Shaping a nanobody against a KfrB domain-containing protein

A phenylalanine on a helix lends its aromatic ring to the site explored here, a surface of helix, strand and loop on a KfrB domain-containing protein from Comamonadaceae. The binder is a nanobody. Every structure and binding effect below is inferred by computation, and none has been observed in an experiment.

The target sequence, which may be one domain of the protein: MSDATQRAELRKAELKKLQTFASNNDLAIEMADMKTGNYQGRMGVHTDSFITQHVGGRKLVVHDKAIVGRDMQPGMDVKIDYSARRGNQAEVTKLKPIQARGITR

The starting nanobody: DVQLVESGGGLVQAGGSLRLSCAASGFTLDGSVMYWGRQAPGKGREWVSGIEGFVDYTAYAKSVKGRFTISRDNAKNTLYLQMNNLKPEDTALYYCARINPATYRVDYWGQGTQVTVSS

This is the structural model for those sequences.
Amino acid sequence: MSDATQRAELRKAELKKLQTFASNNDLAIEMADMKTGNYQGRMGVHTDSFITQHVGGRKLVVHDKAIVGRDMQPGMDVKIDYSARRGNQAEVTKLKPIQARGITR
Amino acid sequence: DVQLVESGGGLVQAGGSLRLSCAASGFTLDGSVMYWGRQAPGKGREWVSGIEGFVDYTAYAKSVKGRFTISRDNAKNTLYLQMNNLKPEDTALYYCARINPATYRVDYWGQGTQVTVSS
Repeated sequence: MSDATQRAELRKAELKKLQTFASNNDLAIEMADMKTGNYQGRMGVHTDSFITQHVGGRKLVVHDKAIVGRDMQPGMDVKIDYSARRGNQAEVTKLKPIQARGITR
Repeated sequence: DVQLVESGGGLVQAGGSLRLSCAASGFTLDGSVMYWGRQAPGKGREWVSGIEGFVDYTAYAKSVKGRFTISRDNAKNTLYLQMNNLKPEDTALYYCARINPATYRVDYWGQGTQVTVSS
């Protein structure tokens, strides 16, 4: 099995786990629109390859860490704009600092 | 009643190790989203490490990655933080917290255990 095929199977398994997580918590879930998407909200649970964002309306949007940055922390409030991409990277703007007490976002 | 009780803190020399415990009661730790936070003197609270039981994932702040390990023992309903290669800047009150997975906000945290790292 090639490295590319193994990575694709691992990523597929990660997405299945996120879909199950969303279902168990009555959350809708969708992949980010990497051409025109513009999202704002609190970063949530993540896997090795992906991180989710709570965008309101009980909905999670799944972002690829290779595109939005691998040092995204859960609980950060951010804006992610795919229409403003430079190369492979989405434009990420951190919103208001996170207070350590109870991770108030 | 949900309670989180931390223990295992103390005074340790730089380069040393400690293991913190967070005993949970009033809920089952298995499958929960939990994290460790810390608060150094004169500073705000800082997220240190999290475990996301539903997706079988652990995560760490950059400042502790490679040195700290989060784990749990479901039979003891206890969360752990193994801290290796401790540095003076790790000095803080350490506490565990439970996260509401649907909002990613803290719904409970403990009182904390003090870790002091001498140079």

Numbering is sequential along each chain and follows no antibody scheme. At the start, the binder's CDR2 loop lies against target K17 and F21 on the helix and the stretch from V45 to D48. CDR3 also reaches the helix, along with target R42, G44, P74 and I103, among others. Each round makes one or two swaps in the parent, the best design so far.

Problem. Binder V33 in CDR1 has no steady target contact, and F54 in CDR2 rests on target F21. What do V33L and F54Y do together?

Solution. The pair is superior by the score and is carried forward. L33 reaches target V45, while Y54 stays on F21. The longer leucine plausibly adds hydrophobic contact, but this round cannot separate the two swaps.

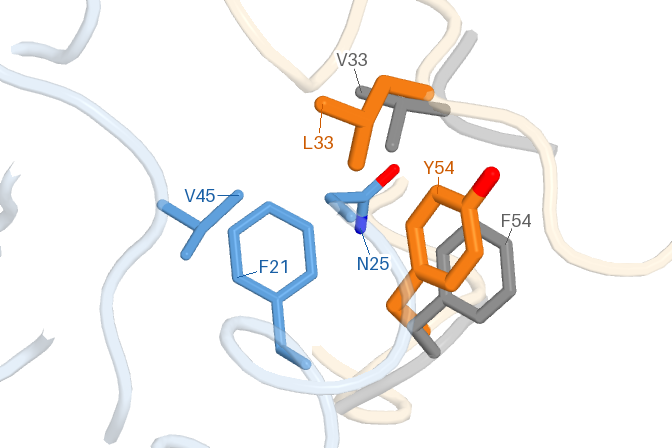
V33L and F54Y near target F21, N25 and V45, with old side chains in gray, new ones in orange and target residues in blue. Each close-up shows one of several predicted models, with close polar atoms joined by dashes; a bond that most other predictions lack is treated as absent in the text.

Problem. Binder R105 in CDR3 lies against target R42, putting two positive charges close together. How does R105E fare?

Solution. By the score it is inferior, so R105 stays. E105 forms a salt bridge with R42, and binder R45 and Y95 gain contact with target I103. These gains leave the result unexplained, a reminder that a modelled salt bridge need not improve a design.

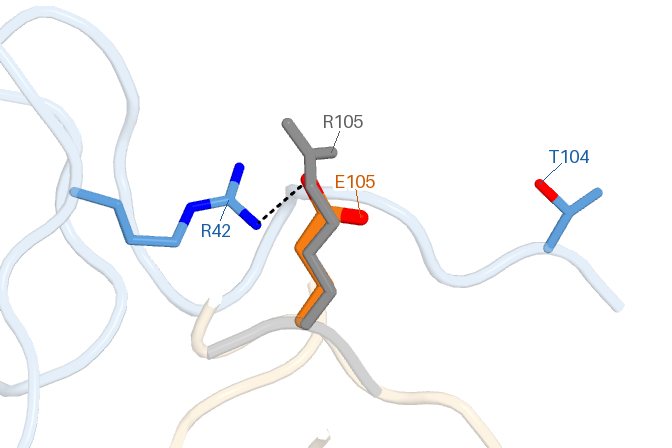
R105E beside target R42 and T104.

Problem. Binder Y57 in CDR2 covers target H46, T47 and D48 and hydrogen-bonds to K65. Binder T103 in CDR3 only grazes target R42 and H54. What follows from Y57Q with T103Q?

Solution. The result is inferior by the score, and neither swap is kept. Q57 holds H46 and T47 but loses D48 and K65, Q103 remains peripheral, and binder R105 comes off target R42. The thinner interface may be the cost, though neither swap can be singled out.

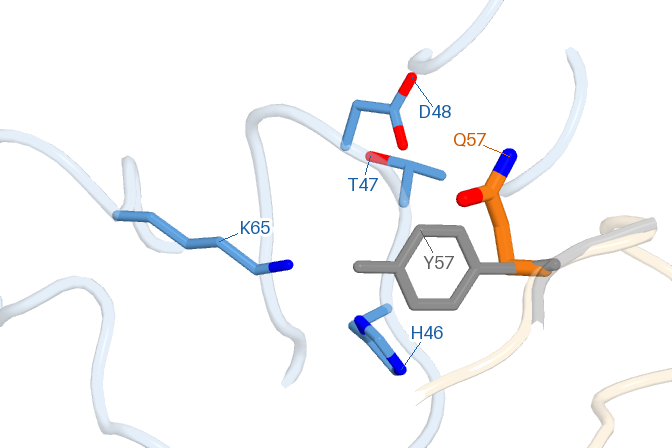
Y57Q with target H46, T47, D48 and K65.

Problem. Binder E52 in CDR2 touches target V45 and hydrogen-bonds to the backbone of H46. Does shortening it with E52D matter?

Solution. It does: the design is inferior by the score, and the parent stands. D52 still touches V45 but lacks the hydrogen bond, probably because aspartate is one carbon shorter.

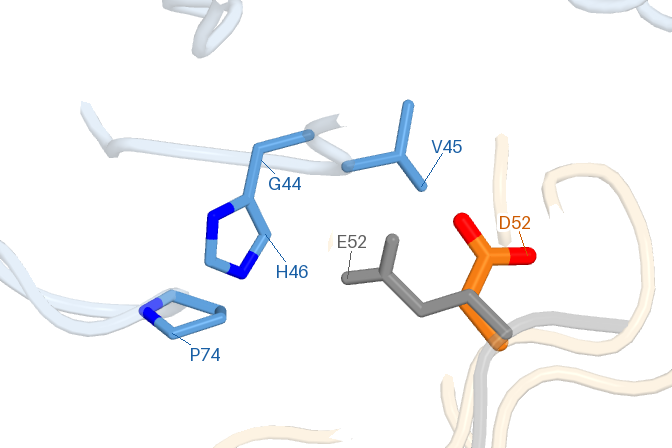
E52D near target G44, V45, H46 and P74.

Problem. Binder V55 in CDR2 touches only target K17, while E52 has its contacts with target V45 and H46. What happens when V55F accompanies E52D?

Solution. This combination is superior by the score and becomes the parent. F55 settles among target K17, L18, F21, V45 and T47, and binder Y54 gains packing and a backbone hydrogen bond with K17. D52 now hardly meets the target, and binder Y57 loses D48 and K65. Since E52D alone was inferior, the credit points to V55F, whose ring appears to fill a largely hydrophobic hollow between helix and strand.

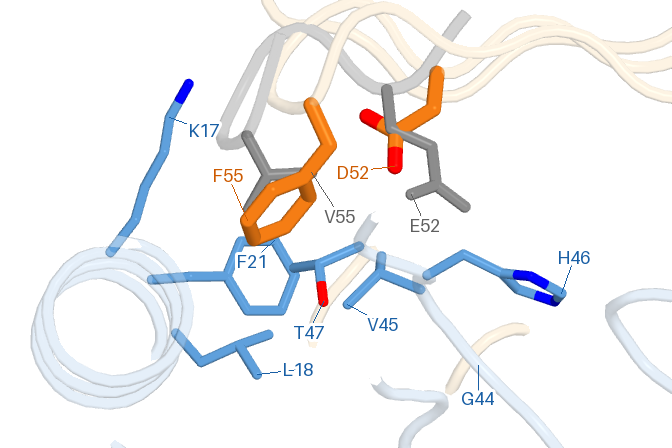
V55F and E52D among target K17, L18, F21, V45, H46 and T47.

Problem. Binder Y54 contacts target K17 and F21, and F55 occupies that hollow. What comes of restoring the starting residues with Y54F and F55V?

Solution. The score rates this far inferior, and it is dropped. F54 touches only F21, and V55 only K17. Emptying the hollow is a likely cause, although both positions change at once.

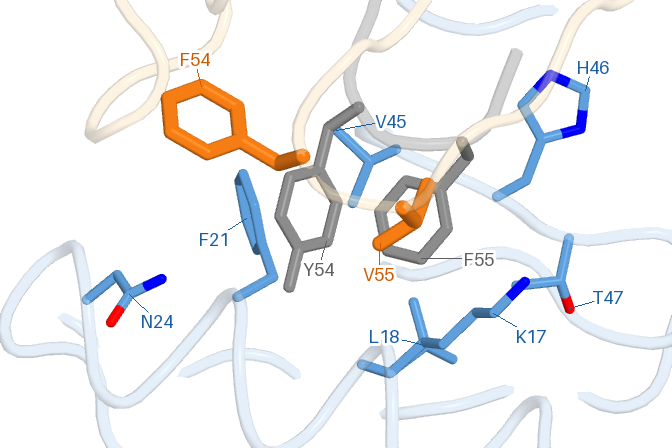
Y54F and F55V with target K17, L18, F21, V45 and T47.

Problem. Binder Y104 in CDR3 lies across target R42, G44, H54, P74 and G75, with a backbone hydrogen bond to R42. How does Y104D, an acid near that arginine, compare?

Solution. It is far inferior by the score, so Y104 remains. The nanobody can no longer be placed reliably on the target. A surface of glycine and proline probably suits a broad ring better than a small charged group.

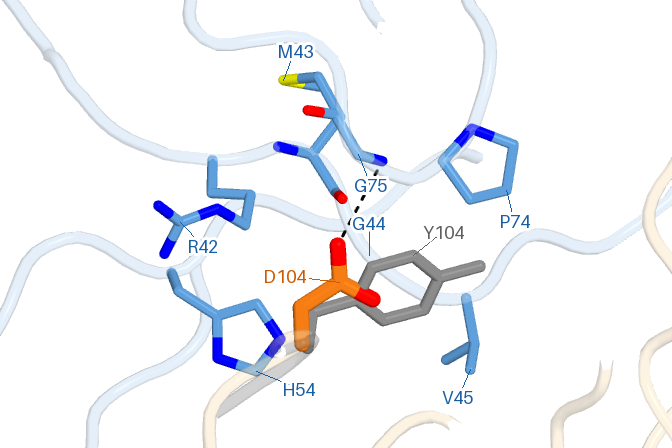
Y104D with target R42, G44, H54, P74 and G75.

Problem. The same tyrosine spans the target patch around G44 and P74. What about the long, positive side chain of Y104R?

Solution. This too is far inferior by the score and is set aside, with no trustworthy pose to inspect. As both charges fare badly, the patch seems to prefer an uncharged ring.

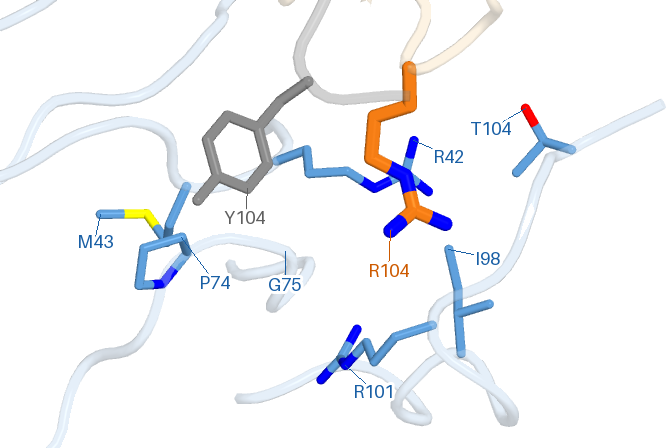
Y104R with target R42, M43, P74 and G75.

Problem. Binder F55 sits between the target's helix and V45, and A59 in CDR2 touches target P74. What is the effect of F55H with A59S?

Solution. The variant is inferior by the score, leaving the parent unchanged. H55 keeps only K17, while S59 stays on P74. Binder Y54 loses its hold on K17, though L33 gains target F21 and binder W47 gains target I103. The more polar histidine may suit the hollow poorly, but the serine could contribute too.

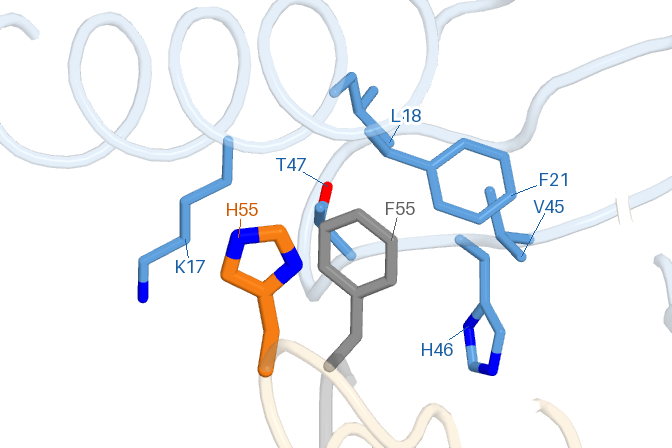
F55H near target K17, L18, F21, V45 and T47.

Problem. In the current parent, binder Y57 touches just target H46. Where does Y57K lead?

Solution. It gives a new parent, superior by the score. K57 runs along target H46 and T47 and forms a salt bridge with D48. Binder Y35 also gains a hydrogen bond to the backbone of target I103. Lysine likely suits this loop because its flexible chain can pack while its tip meets the acid, a charge pairing that tyrosine and glutamine cannot offer.

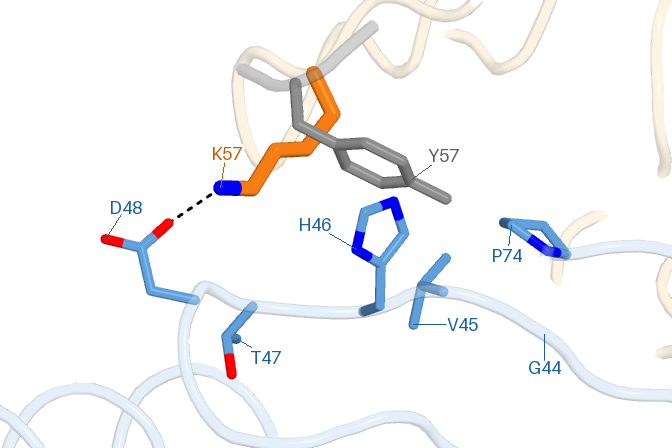
Y57K beside target H46, T47 and D48.

Problem. Binder Y54 leans on target K17 and F21, with a backbone hydrogen bond to K17. What does Y54F do by itself?

Solution. The two designs are about level by the score, and the parent keeps Y54. F54 preserves those contacts and adds target T20, while binder Y35 loses its bond to I103. The hydroxyl at position 54 therefore seems to matter little in this setting.

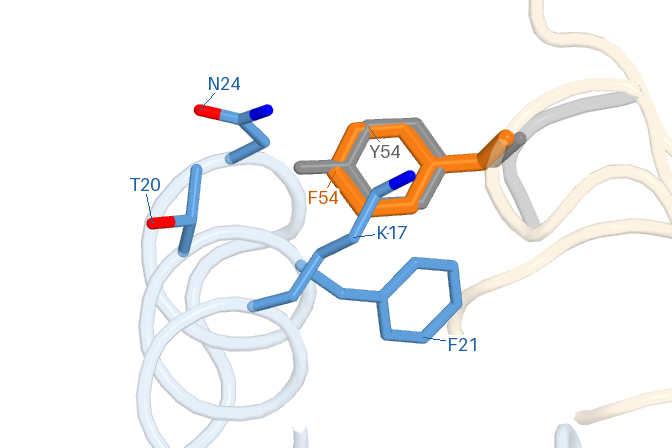
Y54F with target K17, T20, F21 and N24.

Problem. Binder Y104 now covers target R42, G44, P74 and G75, and binder R105 adjoins R42. How do Y104F and R105E fare together?

Solution. They are far inferior by the score, and both are discarded. F104 retains the tyrosine's contacts and adds target H54, but E105 scarcely reaches R42. Binder Y35 loses target I103, and binder R45 loses target T104. R105E was already unfavorable in an earlier parent, so the missing hydroxyl cannot be assigned the blame.

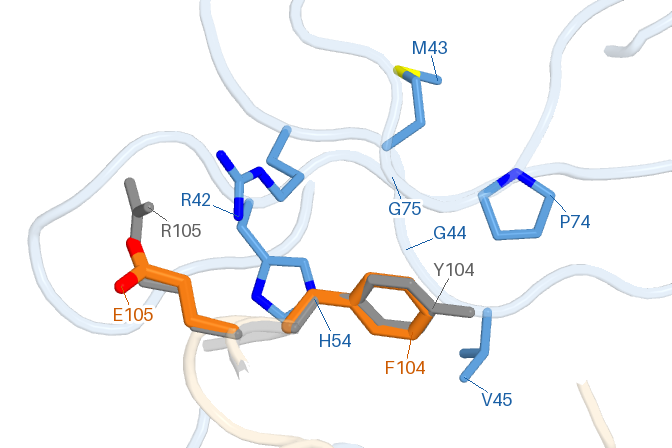
Y104F and R105E near target R42, G44, H54, P74 and G75.

Problem. Binder D52 merely brushes target V45, while F55 fills the hollow beside it. What results from D52N and F55L?

Solution. By the score, the design is far inferior and goes no further. The pose shifts, with L55 touching only K17 and N52 still marginal. Binder Y54 trades its backbone bond to K17 for contact and a hydrogen bond with target N25, and Y35 leaves I103. Hydrophobicity without a broad ring may be insufficient at position 55, though D52N is not tested separately.

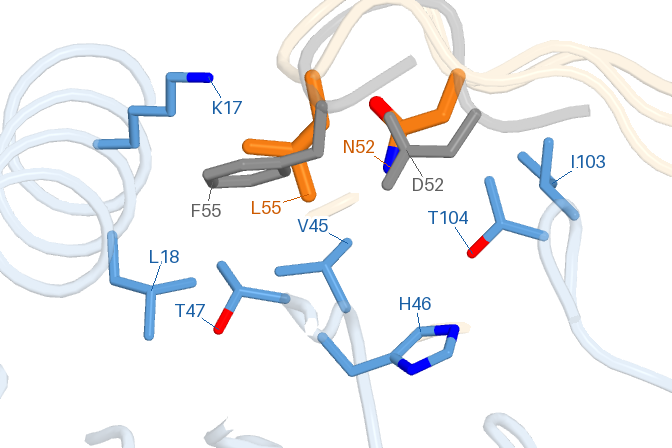
F55L and D52N with target K17, L18, V45, H46 and T47.

Problem. Binder F55 nestles by target L18, F21 and V45, and Y104 rests on the target's glycine and proline patch. What do F55Y and Y104Q bring?

Solution. The outcome is far inferior by the score, so the parent holds. No dependable pose emerges. A hydroxyl in the hollow, the loss of the ring at 104, or both could be responsible.

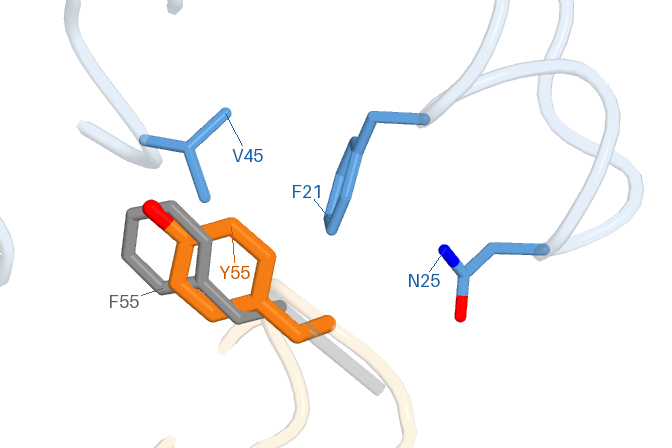
F55Y near target F21, N25 and V45, with the old binder laid onto the new pose.

Problem. Binder D52 makes only glancing contact with target V45. What happens with the much larger side chain of D52W?

Solution. It proves far inferior by the score, and D52 stays. W52 still hardly touches V45, while binder Y54 loses its backbone bond to K17 and binder W109 loses target R105. The bulk may disturb the fit elsewhere without adding useful contact.

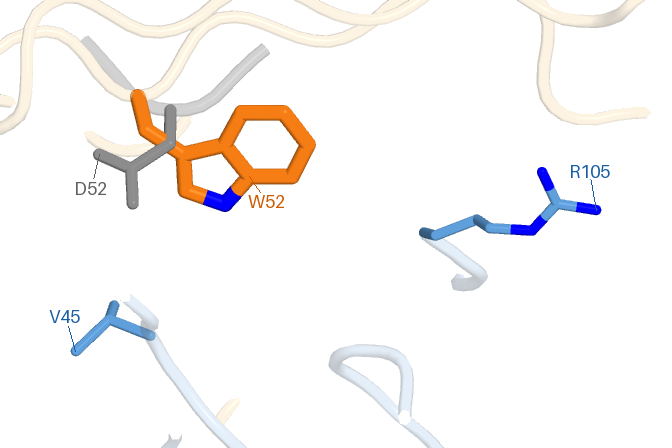
D52W with target V45 and R105.

Problem. Binder Y35 in CDR1 lies on target I103 and hydrogen-bonds to its backbone, and Y104 covers the patch by target R42. How does Y35F with Y104W compare?

Solution. The pair is inferior by the score and is not adopted. F35 touches target G102 and I103 but cannot make the hydrogen bond. W104 keeps the tyrosine's contacts and adds target V45. Binder R45, R105 and W109 lose their packing against target T104, R42 and R105, respectively. Either the missing hydroxyl or the larger ring might account for the decline.

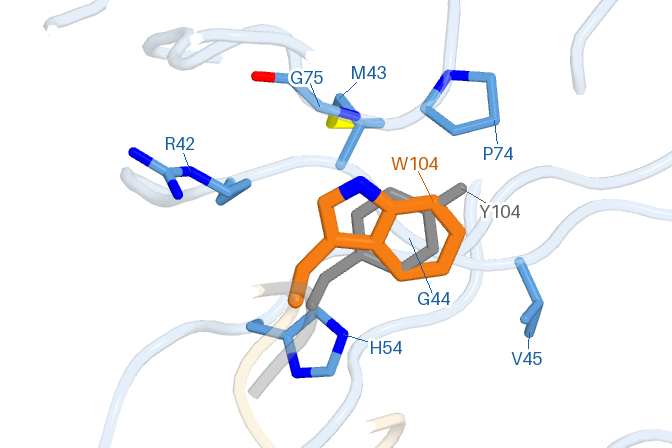
Y104W among target R42, G44, V45, P74 and G75.

Problem. Binder Y104 contacts target R42, G44, P74 and G75. What does Y104R do now that the parent carries K57?

Solution. Once again it is far inferior by the score and is rejected. The pose is too uncertain to describe, which suggests that the added salt bridge cannot make up for losing the ring.

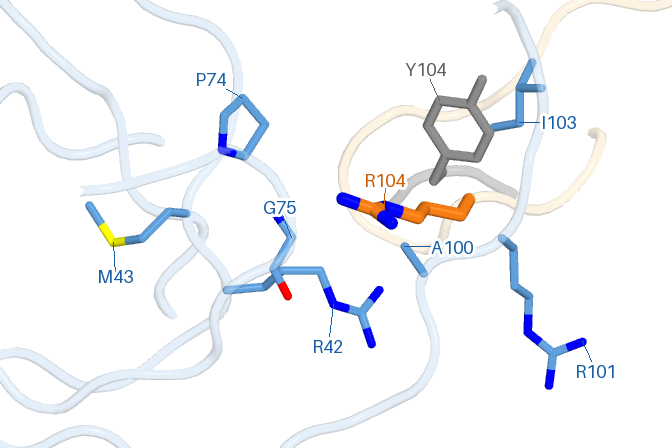
Y104R near target R42, M43, P74 and G75, with the old binder laid onto the new pose.

The best design overall is the parent produced by Y57K. It carries V33L, E52D, F54Y, V55F and Y57K, is far superior to the start by the score, and has a confidently predicted interface.

Its sequence: DVQLVESGGGLVQAGGSLRLSCAASGFTLDGSLMYWGRQAPGKGREWVSGIDGYFDKTAYAKSVKGRFTISRDNAKNTLYLQMNNLKPEDTALYYCARINPATYRVDYWGQGTQVTVSS

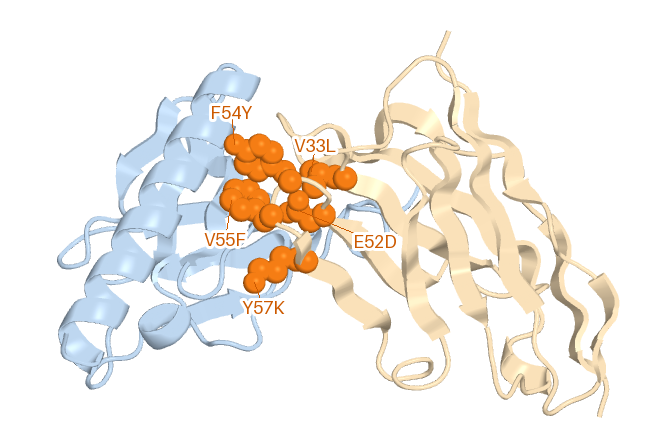
The whole final complex, with the target in pale blue, the binder in pale orange and the side chains that differ from the start as orange spheres.

The predictions favor a binder with two aromatic anchors: phenylalanine at 55, in the hollow formed by target K17, L18, F21, V45 and T47, and tyrosine at 104, across target R42, G44, P74 and G75. They also favor lysine at 57, facing target D48, and accept either tyrosine or phenylalanine at 54 against the helix. Binder L33 on target V45 and binder Y35 on target I103 support the modelled interface, though neither is tested alone.

The predictions argue against a charge at binder position 104, tryptophan at 52 and glutamate at 105, however inviting target R42 looks. Smaller or more polar residues at 55 also appear best avoided, with the caution that each replacement for F55 comes alongside a second swap.